# Reading a minibinder interface on cyanamide hydratase

The target is cyanamide hydratase from Pleosporomycetidae.

Target sequence: MSSGNQDVASFGWTAVPRSQSKLIAELGDVQPARTSVNDIKLPESELAKKTYDYAKEKLPEKTFNHSLRVFYYGAAIAKAHFPQWSTFLETYYLTCLLHDIGTTDDNLSGTHMSFEYYGAFIALEFLKQVGAPKNQAESVSEAIVRHADLGEAGTLTSLGQLIQLSTVFGEW

Starting minibinder: MYTEEQRIGLIFLRFALLAVYIDMNFGGGDEDVDIDELFDEALEGMPDELLEKLYDGEDIDLEVIKKIIDYVREFFNQ

Co-folded model of the target and the binder:
Amino acid sequence: MSSGNQDVASFGWTAVPRSQSKLIAELGDVQPARTSVNDIKLPESELAKKTYDYAKEKLPEKTFNHSLRVFYYGAAIAKAHFPQWSTFLETYYLTCLLHDIGTTDDNLSGTHMSFEYYGAFIALEFLKQVGAPKNQAESVSEAIVRHADLGEAGTLTSLGQLIQLSTVFGEW
Amino acid sequence: MYTEEQRIGLIFLRFALLAVYIDMNFGGGDEDVDIDELFDEALEGMPDELLEKLYDGEDIDLEVIKKIIDYVREFFNQ
Repeated sequence: MSSGNQDVASFGWTAVPRSQSKLIAELGDVQPARTSVNDIKLPESELAKKTYDYAKEKLPEKTFNHSLRVFYYGAAIAKAHFPQWSTFLETYYLTCLLHDIGTTDDNLSGTHMSFEYYGAFIALEFLKQVGAPKNQAESVSEAIVRHADLGEAGTLTSLGQLIQLSTVFGEW
Repeated sequence: MYTEEQRIGLIFLRFALLAVYIDMNFGGGDEDVDIDELFDEALEGMPDELLEKLYDGEDIDLEVIKKIIDYVREFFNQ
């Protein structure tokens, strides 16, 4: 057993409040870090590049551009307010690229599942196929399942909360 | 000095400013904008009715978030 606790933080598995107000209350009086949106860079690992190419191929251009904006927004939130989440920004990038994969015309017509579940299964299979570590691929899939599941009770993973915050504010 | 509920609401406003700024500037190549300066201006200009809802930070729901974002979009278009 070589992974354990580092995988939890590194892939965004940490449990956080599902309620966004409770999550924010846990920040307390800590001043946000100074934010510069222009300092945010796209990850460039081989896994990131393969996922980028896959998403660009499968998603309509507007949906793909939306996924990129969601990455920039969530990275800005993490740097300003949740610096401990910087450890999983590449995993977050993969999540952003894949989070709407279940909404393509082919995928909507190819299943009776909700798009969140079907998209999460597609993402899991793709990431495993291209060599992502199991805990990373599963964290992405978990976050996609829950990303539109707003509510006051219980928990999400930190990755799931970041994509949910980013899509809630980023759709308007 | 802000109360806990006020601090929560102010962070929701910061989230809205970041979201709208990125949405308006993605693919455009505009100048770097200091979000912290915009935050102070946006807060100062916020209508009292919305500010009361913002300052009730534990009760901010999707409806209030939409109103904050609408205000921020108007703020950027001034």

Nobody has measured binding here; every structure and outcome is a computed prediction.

## Around the binder's helices

Q: Ile69Val: keep or toss, on predicted binding?

A: Either. Predicted binding is about the same. In the binder's fourth helix, Ile69 touches target Phe169 and Trp172. The shorter valine reaches only Trp172, at no evident cost. The starting design remains the baseline, the best design so far, on which each mutant is built.

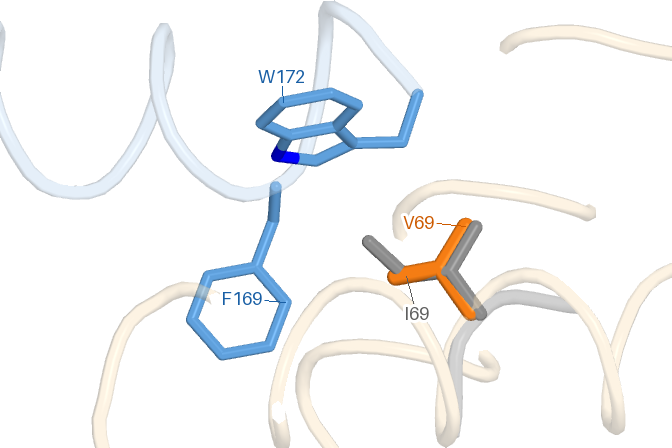
Ile69Val beside target Phe169 and Trp172, with the old side chain gray, the new one orange and target residues blue. Only one of the repeated predictions is pictured each time, with dashes for its possible hydrogen bonds; some don't hold up in repeat predictions, and the text doesn't count them.

Q: Is predicted binding preserved, improved, or reduced following Glu49Asp?

A: Preserved, and the baseline stays. Neither acidic side chain makes lasting contact with the target from this third-helix position, which probably explains the indifference.

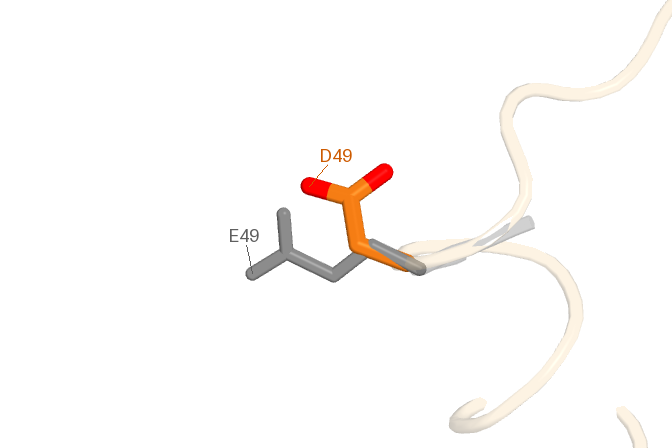
Glu49Asp, with no target residue near enough to draw.

Q: How would you describe the change in predicted affinity from Arg7His + Lys66Gln?

A: Predicted affinity falls. First-helix Arg7 forms a salt bridge with target Asp29, while fourth-helix Lys66 lies against target Trp172. Neither replacement holds on to the target, and binder Ile69 also loses Trp172. Either substitution could be responsible.

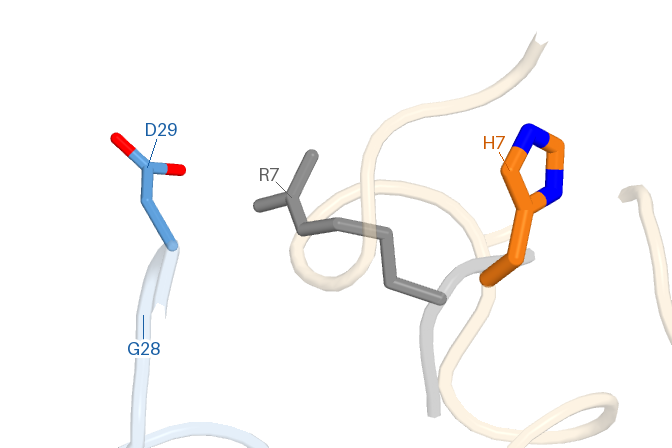
Arg7His beside target Gly28 and Asp29.

Q: Ala16Val: keep or toss, going by modelled binding?

A: Toss; modelled binding worsens. Both side chains meet target Phe169 from the first helix. Elsewhere, binder Phe12 loses target Ser21 and binder Arg14 gains a hydrogen bond to target His81. Branched valine may be too bulky here, nudging the helix out of place.

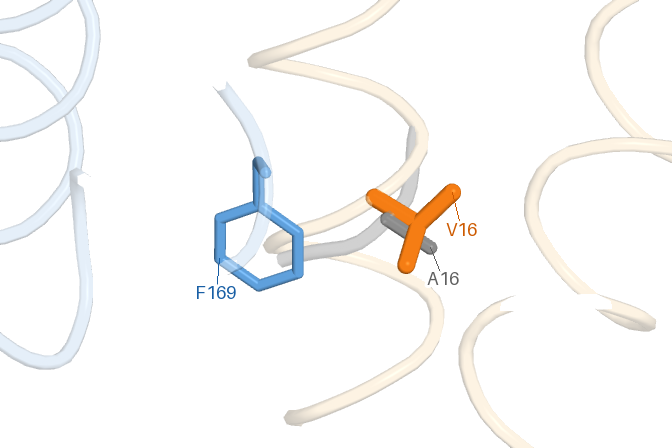
Ala16Val beside target Phe169.

Q: Does Ile35Phe preserve, improve, or reduce predicted binding?

A: It improves it, and Phe35 joins the baseline. Ile35, in the second helix, has no consistent target partner, whereas phenylalanine grazes target Thr35. The ring's longer reach may help, though so faint a contact is a thin explanation.

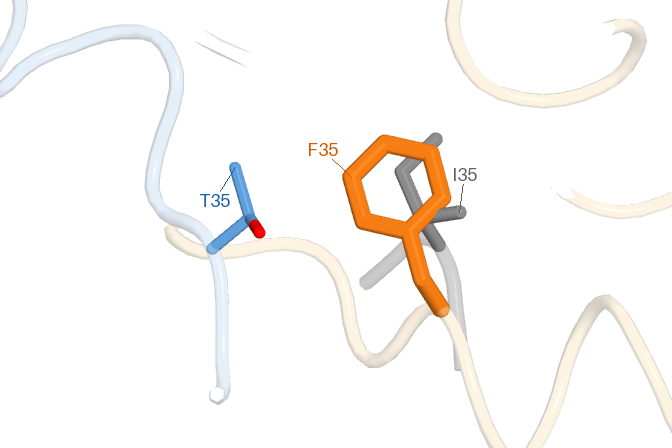
Ile35Phe beside target Thr35.

## The first helix and its neighbours

Q: What happens to predicted affinity with Ile8Leu + Phe12Val?

A: It falls sharply. In the baseline's first helix, Ile8 rests on target Ser21, Ile24 and Ala25, and Phe12 spans target Gln20, Ile24 and Phe169. The mutant cannot be placed reliably, so its contacts are unknown. Reshaping one side chain while shrinking the other plausibly spoils a close hydrophobic fit.

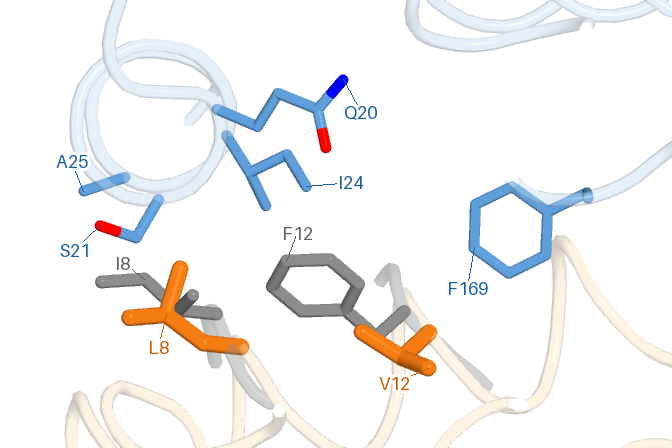
Ile8Leu + Phe12Val with target Gln20, Ser21, Ile24, Ala25 and Phe169.

Q: Phe12Leu + Asp32Glu: keep or toss, on expected binding?

A: Toss; expected binding is far worse. Leu12 retains target Ile24 and Phe169 but misses Gln20. In a binder loop, Asp32 hydrogen-bonds to target Ser36, and the longer glutamate loses that bond despite its identical charge. Binder Gly57 also loses its backbone hydrogen bond to target Ser21, and binder Asp59 approaches the like-charged target Glu152. Several small costs may be adding up.

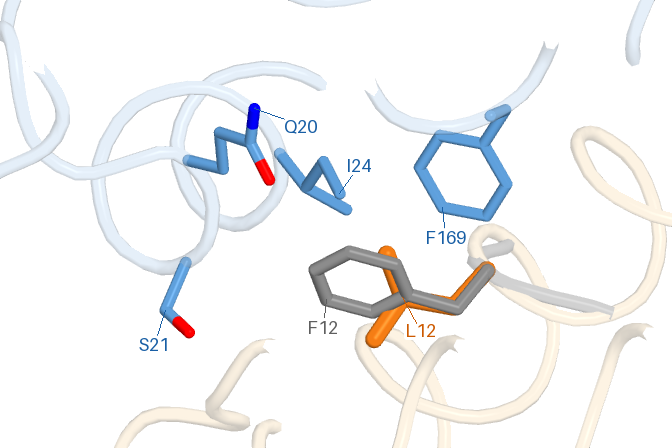
Phe12Leu with target Gln20, Ser21, Ile24 and Phe169.

Q: Is modelled binding preserved, improved, or reduced following Arg14Lys + Ile69Phe?

A: Greatly reduced, with no dependable bound arrangement. Baseline Arg14 leans on target Pro32 and His81, and Ile69 on target Phe169 and Trp172. Position 69 tolerates the smaller valine, so a ring might crowd it, but the loss of arginine's broad, flat tip could matter too.

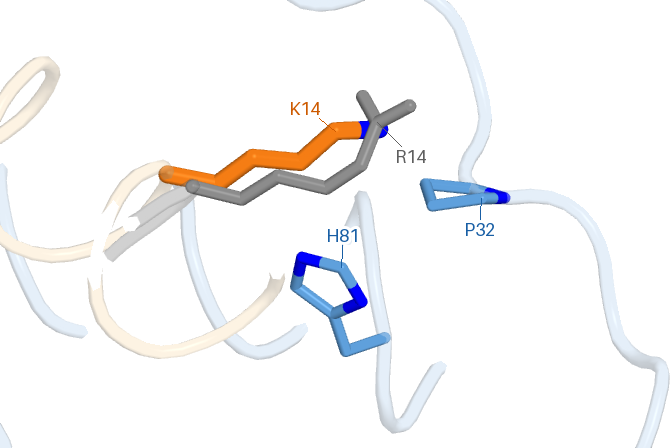
Arg14Lys beside target Pro32 and His81.

Q: How does predicted affinity respond to Ile8Val + Ile22Arg?

A: It drops steeply, and the binder's placement becomes uncertain. Ile8 normally covers target Ser21, Ile24 and Ala25. Further along the first helix, Ile22 nestles among target Val37, Tyr72 and Tyr73. Burying a charge in that largely hydrophobic patch is probably costly, although the accompanying valine may contribute.

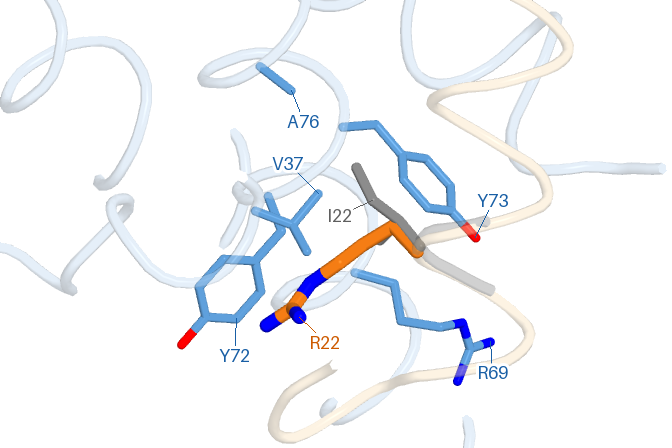
Ile22Arg with target Val37, Arg69, Tyr72, Tyr73 and Ala76.

Q: Glu4Leu + Asp32Tyr: keep or toss, as far as predicted binding goes?

A: Toss; predicted binding worsens greatly. Near the binder's N-terminus, Leu4 settles against target Ala25, which glutamate only brushes. Tyr32 still touches target Ser36, but the hydrogen bond now goes to target Arg34. These reasonable-looking contacts do not explain so large a loss.

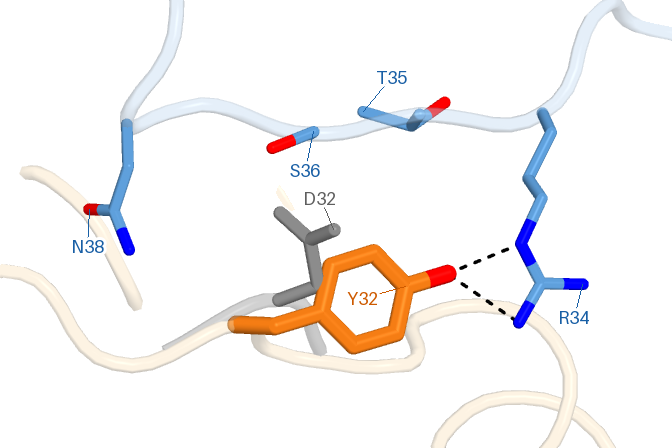
Asp32Tyr with target Arg34, Thr35, Ser36 and Asn38.

## Facing the target's aromatic residues

Q: Is expected binding preserved, improved, or reduced after Ile65Trp + Ile69His?

A: Reduced. These fourth-helix isoleucines together cover target Val168, Phe169 and Trp172. Binder Trp65 trades Val168 for Trp172 and hydrogen-bonds to the Phe169 backbone, while binder His69 keeps only Trp172. Binder Phe12 loses target Gln20 and Phe169, suggesting that the new rings are accommodated at the first helix's expense.

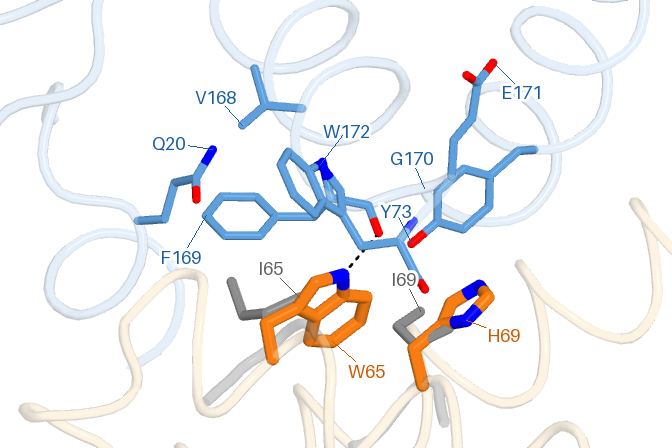
Ile65Trp + Ile69His with target residues including Val168, Phe169 and Trp172.

Q: What change in predicted affinity results from Leu18Ile + Ala19Val?

A: Predicted affinity rises, and both first-helix substitutions enter the baseline. Leu18 sits against target Tyr73, Ala76 and Ile77, whereas Ile18 only skims target Ala76, Ala80 and His81. Val19 keeps alanine's partners, target Tyr73 and Phe169, and may fill the space by those rings better. Neither substitution is tested alone, so the gain belongs to the pair.

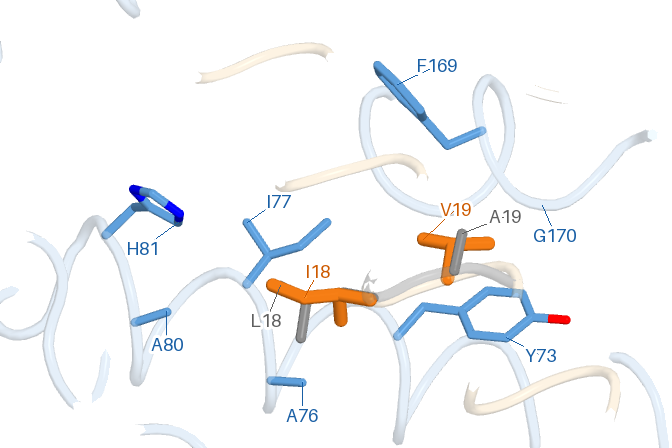
Leu18Ile + Ala19Val with target residues including Tyr73, Ala76, Ile77 and Phe169.

Q: Phe26Leu + Asp59Asn: keep or toss, on computed binding?

A: Either. Computed binding is essentially unaffected, and the baseline stands. Both positions lie in binder loops. Leu26 meets target Arg69 and Tyr72 as phenylalanine does, so a ring seems dispensable. Neither residue at position 59 engages the target steadily.

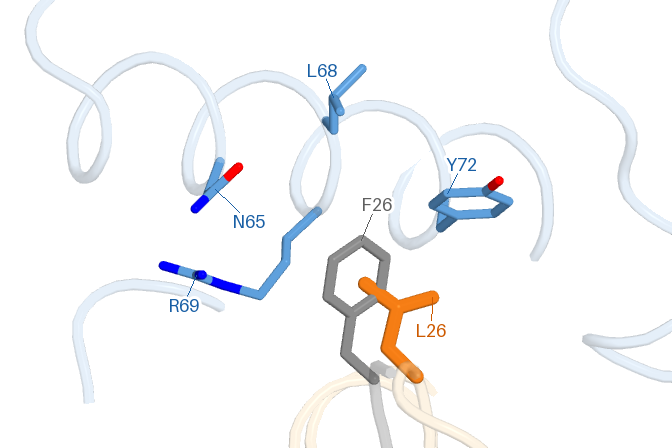
Phe26Leu with target Asn65, Leu68, Arg69 and Tyr72.

Q: Does Phe26Leu + Lys66Leu leave predicted binding preserved, improved, or reduced?

A: Reduced. Leu26 again holds target Arg69 and Tyr72, but Leu66 loses lysine's contact with target Trp172. Hydrogen bonds from binder Arg73 to the Trp172 backbone and from binder Asp32 to target Ser36 also disappear. Since the previous mutant tolerates Leu26, suspicion falls on Lys66Leu. Lysine's long, flexible chain may reach the tryptophan ring where leucine and glutamine cannot.

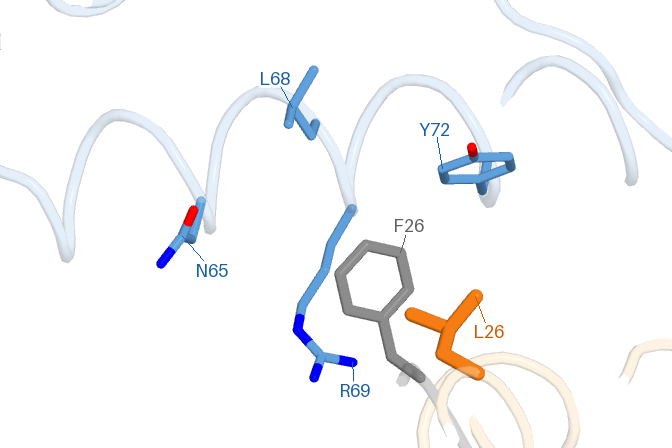
Phe26Leu beside target Asn65, Leu68, Arg69 and Tyr72.

Q: How would you describe predicted affinity after Ile8Val + Phe12Leu?

A: It falls. Val8 retains target Ser21, Ile24 and Ala25, while Leu12 keeps target Ile24 and Phe169 but gives up Gln20 and Ser21. As with the earlier mutants at position 12, this suggests that phenylalanine's span matters, though it is never replaced alone.

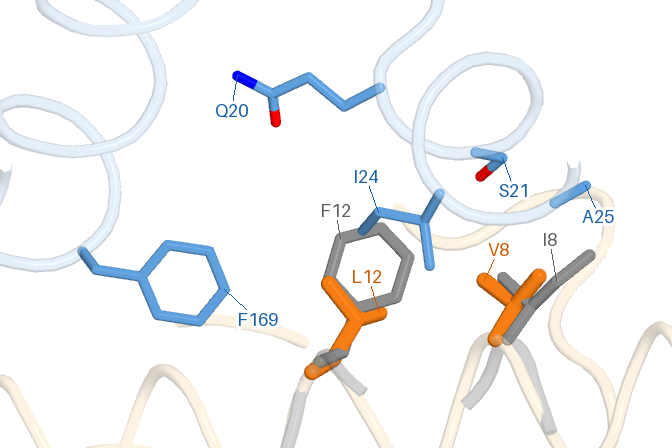
Ile8Val + Phe12Leu with target Gln20, Ser21, Ile24, Ala25 and Phe169.

Q: Phe15Ile + Gly29Asn: keep or toss, on modelled binding?

A: Keep; modelled binding improves, and the baseline takes both. From the middle of the first helix, Phe15 touches target Ile24, Ile77, His81, Phe82, Leu165 and Phe169. Ile15 retains just Ile77 and Phe169. Binder loop position 29 has no regular partner before or after. The contacts do not account for the gain; an easier helix fit or a less flexible loop are possibilities.

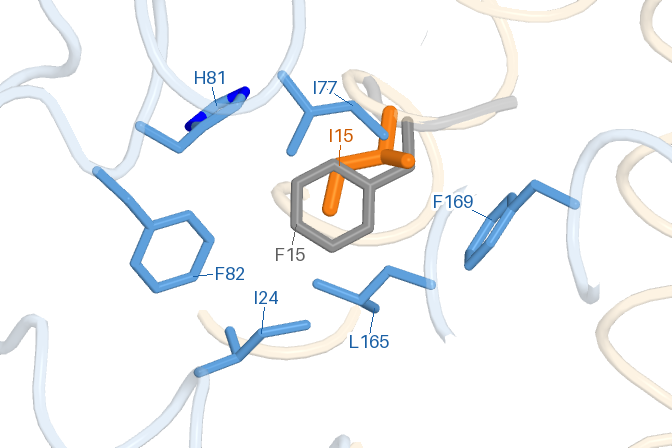
Phe15Ile with target Ile24, Ile77, His81, Phe82, Leu165 and Phe169.

Q: Is predicted binding preserved, improved, or reduced following Asn25Lys + Phe26Leu?

A: Preserved, so neither is carried forward. Position 25, at the end of the first helix, finds no stable target contact with either side chain. Leu26 lets go of target Leu68 but keeps target Arg69 and Tyr72, which appears to suffice.

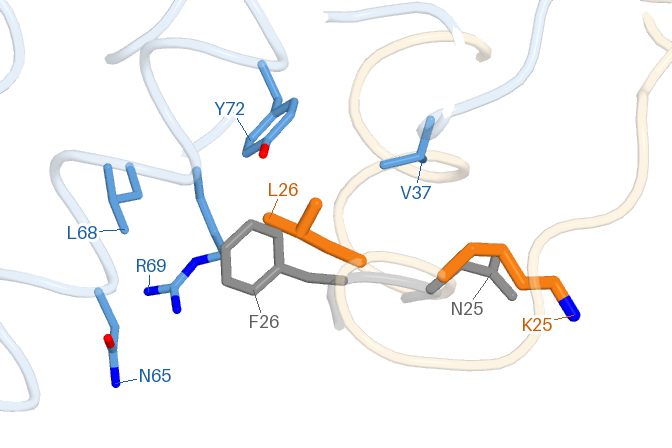
Asn25Lys + Phe26Leu with target Val37, Asn65, Leu68, Arg69 and Tyr72.

Q: What does Ile15Pro + Ala16Tyr do to predicted affinity?

A: Predicted affinity plunges, and no trustworthy complex emerges. Baseline Ile15 contacts target Ile77 and Phe169, and Ala16 also meets Phe169. Proline tends to break helices, and tyrosine adds bulk where even valine is unfavourable, so either could disrupt the fit.

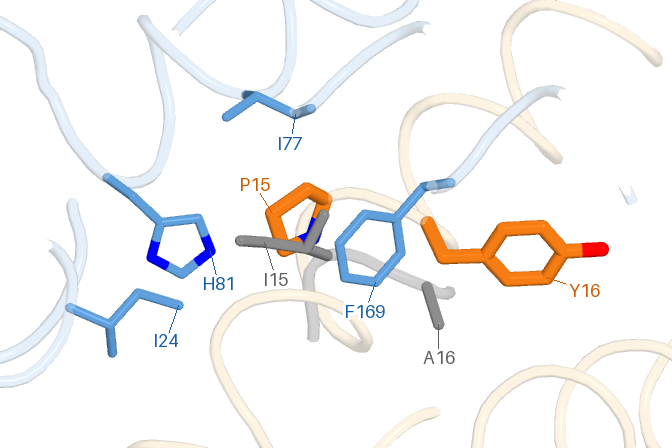
Ile15Pro + Ala16Tyr laid onto the baseline's pose, with target Ile24, Ile77, His81 and Phe169.

## The interface as a whole

The best design carries Phe15Ile + Leu18Ile + Ala19Val + Gly29Asn + Ile35Phe. It is predicted to bind far better than the start, with a confidently modelled interface.

Final sequence: MYTEEQRIGLIFLRIALIVVYIDMNFGGNDEDVDFDELFDEALEGMPDELLEKLYDGEDIDLEVIKKIIDYVREFFNQ

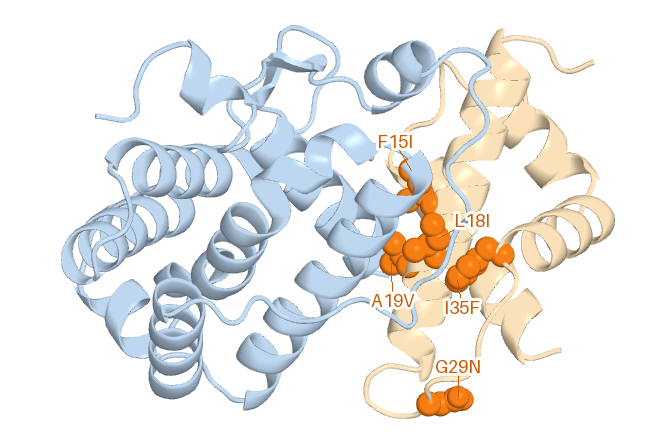
The final complex, with the target pale blue, the binder pale orange and side chains that differ from the start as orange spheres.

The predictions favor a closely fitted hydrophobic face on the binder's first helix. Ile8 and aromatic Phe12 cover the region around target Ile24, while Ile15, small Ala16 and Val19 gather around target Phe169. Ile18 meets target Ala76, and Ile22 sits among target Val37, Tyr72 and Tyr73. Salt bridges flank this face, from binder Arg7 to target Asp29 and from binder Asp23 to target Arg69.

On the fourth helix, they favor aliphatic side chains at positions 65 and 69, with long Lys66 and Arg73 reaching target Trp172. Elsewhere, binder Phe35 suits target Thr35 and Val37, and binder position 26 accepts phenylalanine or leucine.

The clearest thing to avoid is extra bulk at binder position 16. Paired substitutions also argue, less directly, against shrinking Phe12, putting proline at 15 or a charge at 22, placing rings at 65 and 69, and replacing Arg7, Asp32 or Lys66. Throughout, the predictions appear to reward a side chain's fit more than how much of the target it touches.